Minibinder design against Salmonella enterica type 1 fimbrial protein

The starting design is a helical minibinder of 63 residues, set against a type 1 fimbrial protein from Salmonella enterica. Nothing here is measured in the laboratory: all structures and effects on binding are computed predictions.

Target sequence: MKKGLYILPPLAGLMMAGTSFMASAANDLTMKATLSDATCVMTGLDQTVNFQLDKTTFPGKYKVWDFKKLTITANECPSNVAKIKITPTYTPYYSAISNTGTLGTNAAIALTTAEPVIGRTSPDNWQSDKYEEQSIVNQTAKLDYYVYLVPATESVVDGTIEGSVQFAVDFE

Starting binder sequence: DEKKEELRKALAEIIKRRKEEGEPIPSFNVMFELHDELKENGDTAMLEAFKEMSEELLKELFN

Folding the sequences together gives this model.
């Protein structure tokens, strides 16, 4: 007397049959901005930066792996405004941007106003809640800044990066 | 407290060494170096204290 109930492997078969490809943006840092008073015409505040995590170019611990140059521009500023102040806010991890990607703390994401050099030790970082100031000249102000990535490990580790930065813009 | 002063001295020592080597002194690298040292040494109590005090230590040393 044999009761042959074949229990199909339900999860393995369903996972294989139900697998869909979903393209998602990995290794992204998103910048979003809030204006306190919209007195100038602003460009370059909202951006998404994608990093290339090329294992073959891994520079070693605490060396710049990749960076992107970004520019915030204020135009058509009224004559009664002399300065623009730009303040980043992000969740810090030891003054770096907290990485919510799978690399976690194995890589640091940071802001700077000094141009990084690939393969070299990073410059001083632009910390959360600390403003950078630009004078308005000829109704215009321009801030160049950089977002950079450094490994925090001696050897390459697989994973992704993800983070976000909020900018506040003030006019004085 | 005594843990904070020990952590401050450890950070100051890292900063001094980097300065003597002519290396840049980015605040997160200095903080990461001490974090890794505490983790490698298995000093979990001091590592947890460092995490708790990190914002205060950053302000005092890199303000």
């Amino acid at each position: 007397m044999k009761k042959g109930l074949y229990i199909l492997p339900p999860l393995a078969g369903l996972m294989m049959a139900g697998t869909s490809f979903m393209a998602s943006a990995a290794n992204d840092l998103t910048m979003k901005a809030t204006l306190s008073d919209a007195t100038c015409v602003m460009t370059g505040l909202d951006q998404t930066v994608n990093f290339q995590l090329d294992k073959t170019t891994f520079p070693g611990k605490y060396k710049v792996w990749d960076f992107k140059k970004l520019t915030i521009t204020a135009n058509e500023c009224p004559s009664n405004v002399a300065k623009i102040k730009i303040t980043p806010t992000y969740t810090p991890y030891y003054s770096a941007i907290s990485n919510t990607g799978t690399l976690g703390t194995n890589a640091a994401i940071a802001l700077t106003t000094a141009e990084p050099v690939i393969g070299r030790t990073s410059p001083d970082n632009w910390q959360s809640d600390k403003y950078e100031e630009q004078s308005i000249v000829n109704q215009t102000a321009k801030l160049d800044y950089y977002v950079y990535l450094v490994p925090a490990t001696e050897s390459v580790v697989d994973g992704t990066i993800e983070g976000s930065v909020q900018f506040a813009v003030d006019f004085e | 407290d005594e843990k904070k002063e020990e952590l401050r001295k450890a950070l100051a020592e890292i900063i001094k060494r980097r300065k003597e080597e002519g290396e840049p002194i980015p605040s997160f690298n200095v903080m990461f170096e001490l974090h890794d040292e505490l983790k490698e040494n298995g000093d979990t109590a001091m590592l947890e204290a460092f995490k708790e005090m990190s914002e205060e230590l950053l302000k005092e040393l890199f303000n």

The binder lays its second helix across a patch made mostly of target loops. From that helix, Phe28 reaches the target's Ala96 and Asn125 and the strand residues Ala108, Ala110, Tyr148 and Val150. Phe32 sits among the target's Tyr62, Tyr93, Tyr94, Ala108 and Ala152. The binder's Met31 and His35, joined by Phe50, Ser54 and Leu58 from the third helix, gather around target Tyr94. At the margins, binder Asp36 forms a salt bridge with target Lys61, and the loop before the second helix touches target Thr121 and Pro123.

Each candidate carries one or two replacements in the binder and is compared with the current lead, the best design up to that point.

Candidate 1. K51Y with S54A is predicted to weaken binding. In the starting design's third helix, Lys51 only grazes target Tyr94, while Ser54 rests against it. The pair puts a bulky ring in place of a flexible, charged side chain and removes a hydroxyl. The candidate has no reliably modelled placement, so its new contacts are unknown and neither replacement can be singled out.

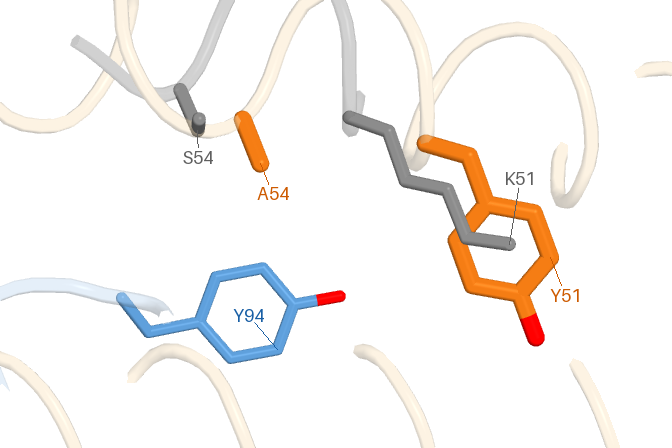
S54A and K51Y beside target Tyr94, with old side chains in gray, new ones in orange and target residues in blue. Here and below, any dashes link polar atoms that lie close in one sampled model; only those that persist from model to model count as bonds in the text.

Candidate 2. With R18M and M31L, predicted affinity is lower. Binder Arg18, in the first helix, has only marginal contact with target Tyr62, and Met31 lies against target Tyr94. Branched leucine may follow the face of that ring less well than methionine, or the loss of arginine's charge may matter. Without a dependable model of the complex, both remain guesses.

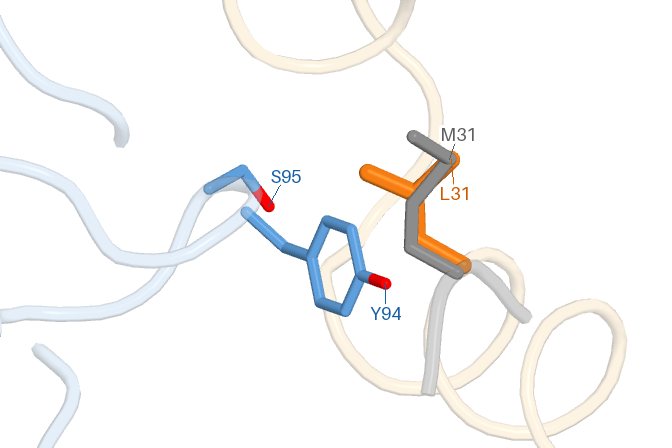
M31L near target Tyr94 and Ser95.

Candidate 3. I25K and F32E together are predicted to weaken binding sharply. Ile25 is a binder loop residue that just brushes target Asp124, whereas Phe32 fills a hollow lined by target tyrosines and alanines. No trustworthy pose emerges. Glutamate at 32 is the likelier cause, since a carboxylate is costly to bury among nonpolar groups, though it is not tested alone.

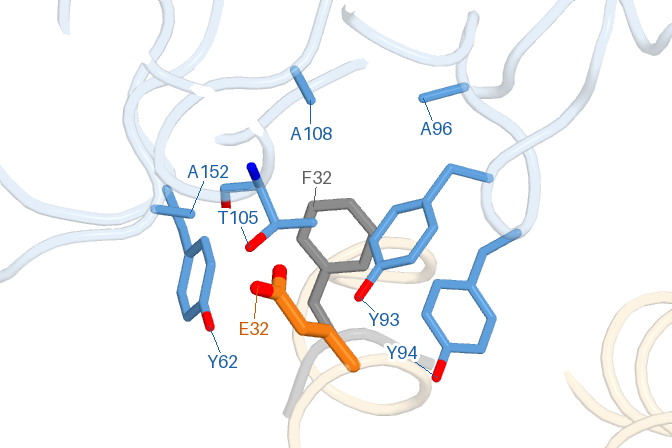
F32E among target Tyr62, Tyr93, Tyr94, Ala108 and Ala152.

Candidate 4. I25N with F32M gives lower predicted affinity. Methionine keeps binder position 32 hydrophobic but lacks the broad, flat face that phenylalanine offers the target's tyrosines. That would fit a milder loss than with glutamate. However, the binder's position in the complex is again uncertain, and the polar asparagine in its loop could contribute.

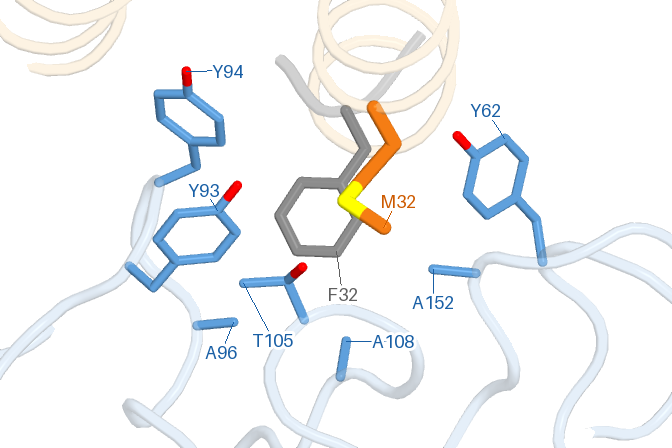
F32M, with the variant laid onto the earlier design's pose, near target Tyr62, Tyr93, Tyr94, Ala108 and Ala152.

Candidate 5. For F28Y with S54E, predicted affinity is much lower. Binder Phe28 occupies a largely nonpolar pocket that includes target Ala108, Tyr148 and Val150, where an added hydroxyl may find neither room nor a partner. Glutamate at 54 also brings a charge next to target Tyr94. Either could be responsible, and the modelled complex is too uncertain to separate them.

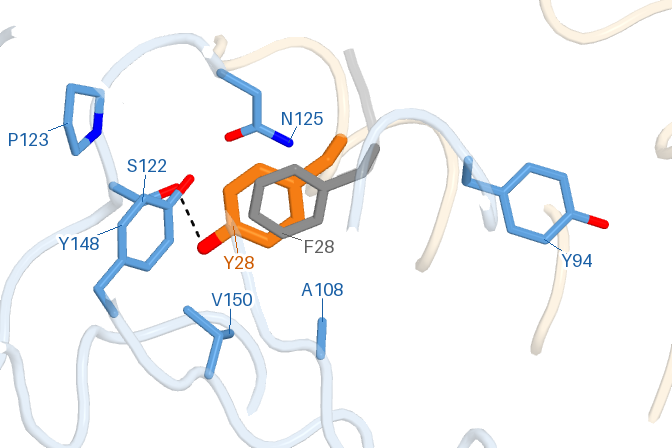
F28Y near target Ala108, Asn125, Tyr148 and Val150.

Candidate 6. F32K combined with L58K is predicted to weaken binding greatly. Both exchange a hydrophobic contact for a positive charge: binder Phe32 in its tyrosine-lined hollow, and Leu58 against target Tyr94 and Ser95. No convincing placement results. Taken with the glutamate candidate, this suggests that the hollow accepts neither sign of charge. The starting design remains the current lead.

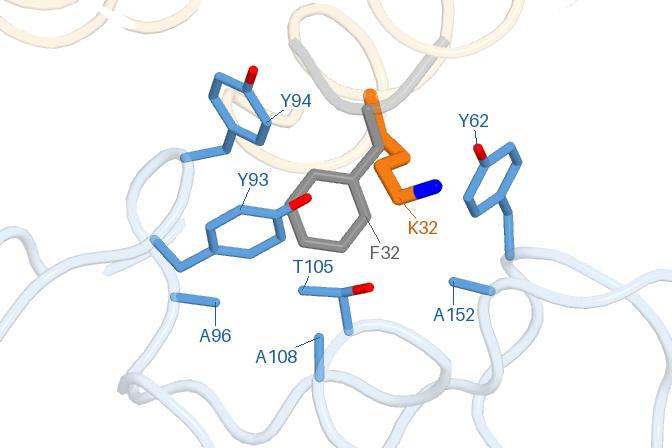
F32K among target Tyr62, Tyr93, Tyr94, Ala108 and Ala152.

Candidate 7. M31W and D36G lower the predicted affinity. Glycine cannot make the salt bridge to target Lys61 or the hydrogen bond to target Tyr62 that binder Asp36 provides, and it tends to destabilize helices. Tryptophan may also be too large for the place Met31 holds beside target Tyr94. The binder's placement is unresolved, so these explanations are tentative.

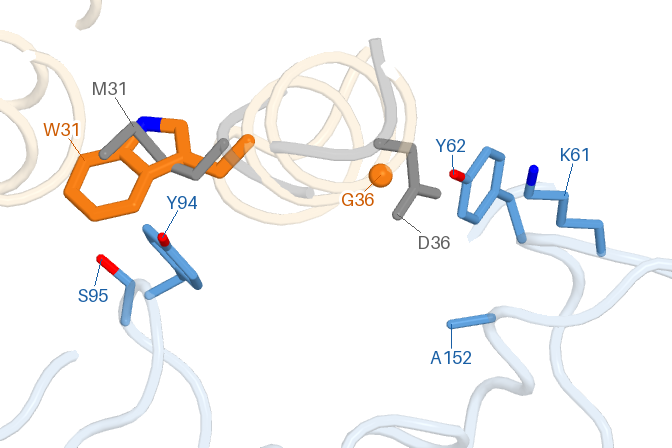
M31W and D36G near target Lys61, Tyr62 and Tyr94.

Candidate 8. E52K with L58A is predicted to strengthen binding. Binder position 52 has no lasting contact with the target before or after. Leu58 lies against target Tyr94 and Ser95, while the smaller alanine only skims Ser95. Elsewhere, binder Glu55 gains a hydrogen bond to the backbone of target Tyr94, and binder Ser27 and Phe28 lose theirs to Ser95. Removing bulk may let the third helix settle differently, but the contacts do not clearly explain the gain. Both replacements enter the current lead.

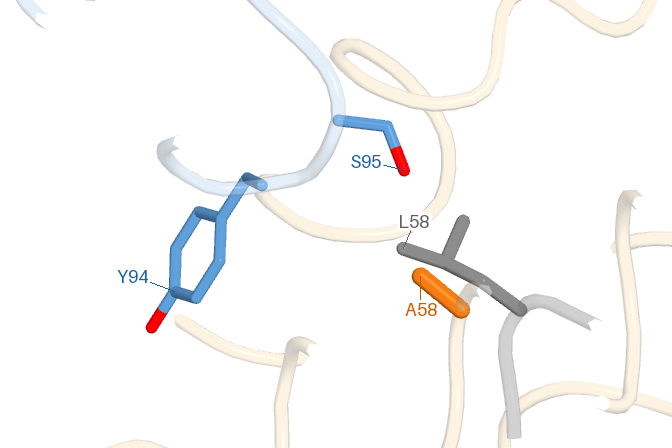
L58A beside target Tyr94 and Ser95.

Candidate 9. With N29Q and M31F, predicted affinity is much higher. Both second-helix positions keep their partners, 29 against target Tyr62 and 31 against target Tyr94. Phenylalanine plausibly gives Tyr94 a better surface than methionine or leucine without tryptophan's bulk, while glutamine adds reach and suits a helix better than asparagine. Binder Ser27 shifts its hydrogen bonding from target Asn125 to Asp124, Phe28 picks up contact with target Ser95, and Glu55 loses its bond to the Tyr94 backbone. The credit belongs to the pair, and both are carried forward.

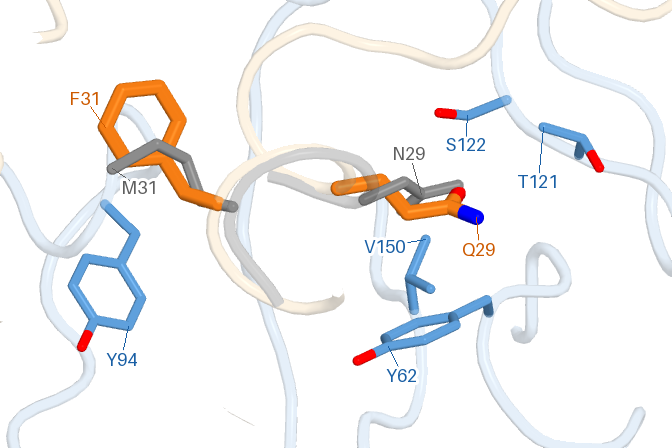
N29Q and M31F near target Tyr62 and Tyr94.

Candidate 10. S54A on its own is predicted to strengthen binding. Alanine sits against target Tyr94 as serine does, and binder Phe28 gives up its contact with target Ser95. The likely benefit is that alanine favors a helix and meets the ring without a hydroxyl to satisfy. This casts suspicion on K51Y in candidate 1, although the surrounding binder has since changed. Ala54 joins the current lead.

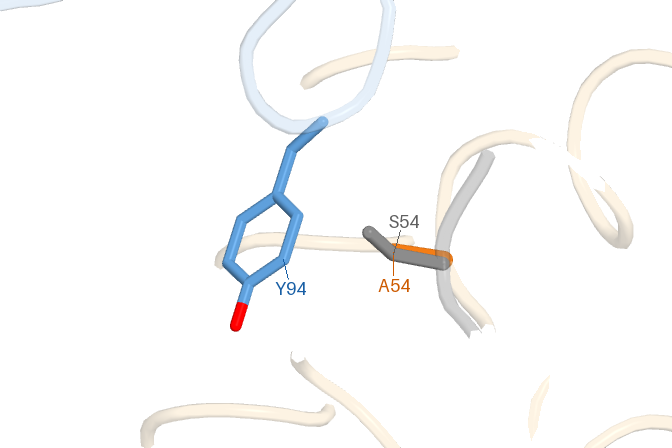
S54A beside target Tyr94.

Candidate 11. I25L with F32L results in lower predicted affinity. Binder Leu32 keeps a backbone hydrogen bond to target Tyr62 and still touches Tyr62 and Tyr94, but it no longer reaches Tyr93, Ala108 or Ala152. Position 25 loses a faint contact with target Thr121, and binder Ser27 gains a hydrogen bond to target Gln127. The simplest reading is that leucine leaves the hollow partly empty, so hydrophobicity alone is probably not enough at 32.

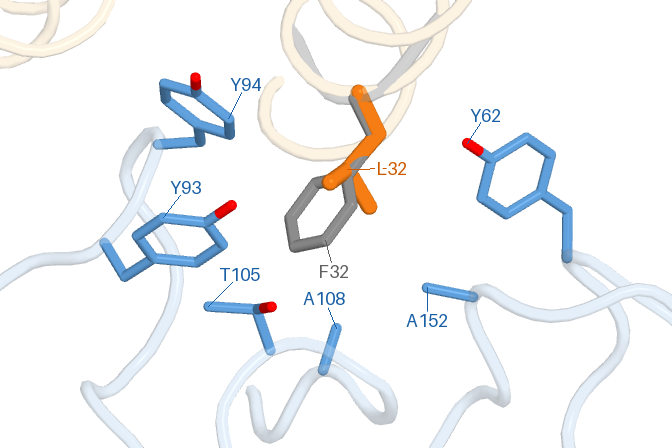
F32L among target Tyr62, Tyr93, Tyr94, Ala108 and Ala152.

Candidate 12. P26N and E55K are predicted to weaken binding substantially. In the current lead, binder Pro26 rests on target Asp124, and Glu55 lies along target Pro92 and Tyr93, hydrogen bonding to the backbone of Tyr94 and Ser95. Lysine holds none of Glu55's contacts. Asn26 makes new hydrogen bonds with target Asp124, Asn125 and Gln127, but binder Ser27 loses its bonds to Asp124 and Phe28 loses contact with Asn125. The new bonds evidently do not compensate; loss of proline's rigidity, the charge reversal or both may be the cost.

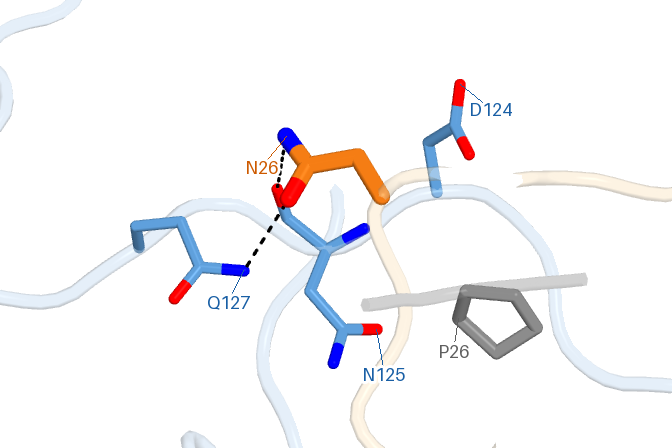
P26N, with the old binder laid onto the new pose, near target Asp124, Asn125 and Gln127.

Candidate 13. Predicted affinity is lower with H35I and F50M. Both new binder side chains still touch target Tyr94, but isoleucine cannot supply the hydrogen bond that His35 makes to it, and two rings are gone from its surroundings. Binder Ser27 also shifts toward target Asn125 and Gln127, and the Phe28 backbone loses its bond to Asn125. Tyr94 seems to prefer aromatic neighbors and a polar partner to aliphatic cover.

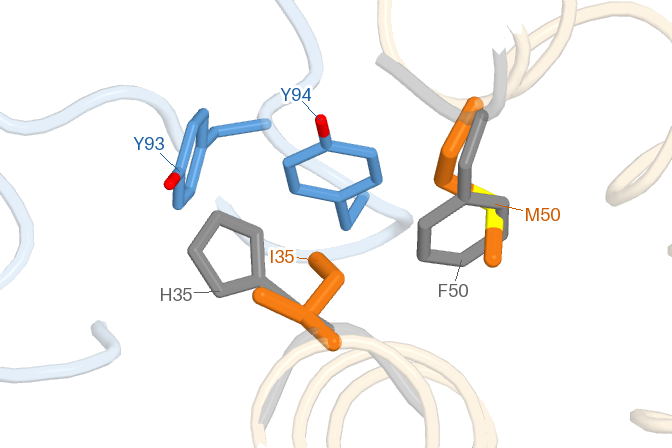
H35I and F50M near target Tyr93 and Tyr94.

Candidate 14. A54Q with E55T leaves predicted affinity about the same. Binder Gln54 stays against target Tyr94 and adds a hydrogen bond to its backbone. Thr55 gives up glutamate's bonds to the target backbone and only grazes Pro92. The changes may offset each other, or neither may matter much. Position 54 can apparently hold a longer neutral side chain, but the current lead stands.

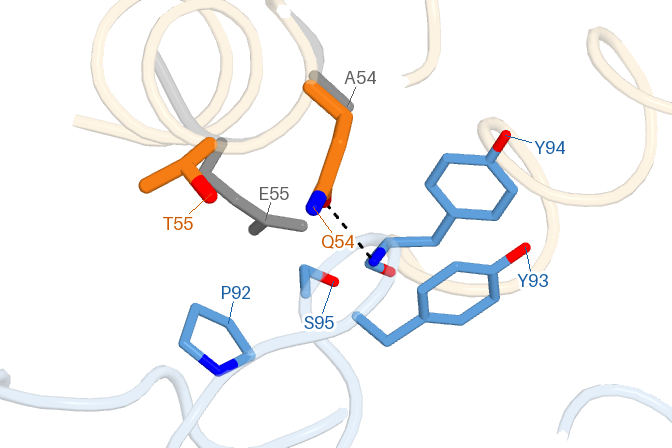
A54Q and E55T along target Pro92, Tyr93, Tyr94 and Ser95.

Candidate 15. E55N alone makes no appreciable difference to predicted affinity, and is not kept. Binder Asn55 touches target Pro92 but loses the contact with Tyr93 and the hydrogen bonds to the Tyr94 and Ser95 backbone. Those bonds therefore seem to add little, perhaps because water serves equally well. The large loss in candidate 12 more likely stems from the positive charge or from P26N.

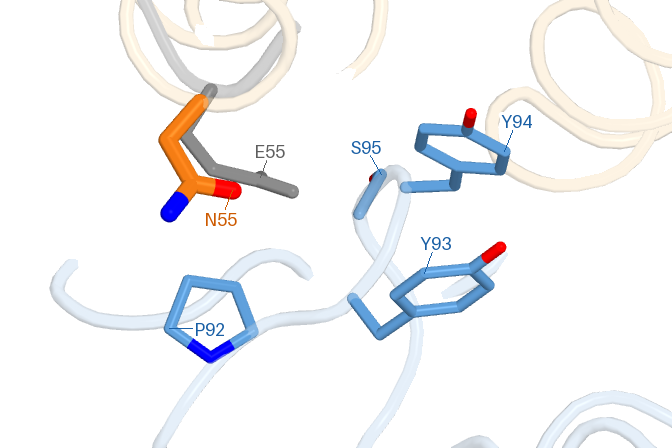
E55N along target Pro92, Tyr93, Tyr94 and Ser95.

Candidate 16. Q29F is predicted to weaken binding markedly. The new ring keeps glutamine's contact with target Tyr62 and also reaches Val150, and binder Pro24 comes to touch target Thr121. However, the backbones of binder Phe28 and Phe32 lose their hydrogen bonds to target Asn125 and Tyr62 respectively, and Pro26 leaves target Asp124. The extra bulk appears to nudge the second helix out of its seat.

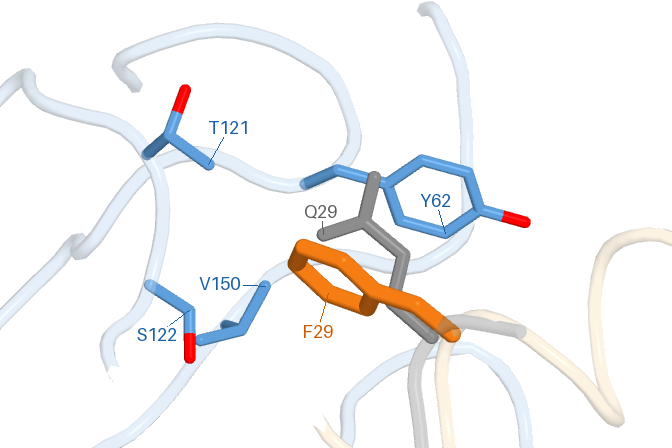
Q29F near target Tyr62, Thr121, Ser122 and Val150.

The best design overall is candidate 10, which carries N29Q, M31F, E52K, S54A and L58A. Its predicted affinity is much higher than that of the starting design, and its interface is modelled with confidence.

Final binder sequence: DEKKEELRKALAEIIKRRKEEGEPIPSFQVFFELHDELKENGDTAMLEAFKKMAEELAKELFN

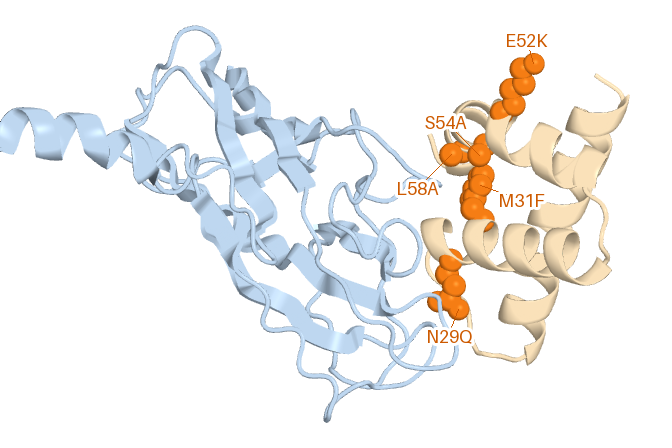
The whole final complex, with the target in pale blue, the binder in pale orange and side chains that differ from the start as orange spheres.

For this target, the predictions favor a binder helix anchored by phenylalanines at 28 and 32. Phe28 fills the pocket at target Ala108, Tyr148 and Val150, and Phe32 spans the hollow between target Tyr62, Tyr93 and Tyr94. Candidates with tyrosine at 28, or a charged or aliphatic residue at 32, all have lower predicted affinity, though each carries a second replacement.

Around target Tyr94, the favored binder residues are rings at 31 and 50, a hydrogen-bonding histidine at 35 and alanine at 54. Alanine at 58, introduced with Lys52, also suits. At the margins, the best design keeps binder Pro26 and Ser27 at target Asp124 and Asn125, and Asp36 opposite target Lys61. Binder position 55 tolerates a neutral polar residue, while 29 does better with glutamine than with a bulky ring. Above all, the predictions argue against charge at the anchors and against added contacts that disturb the seating of the second helix.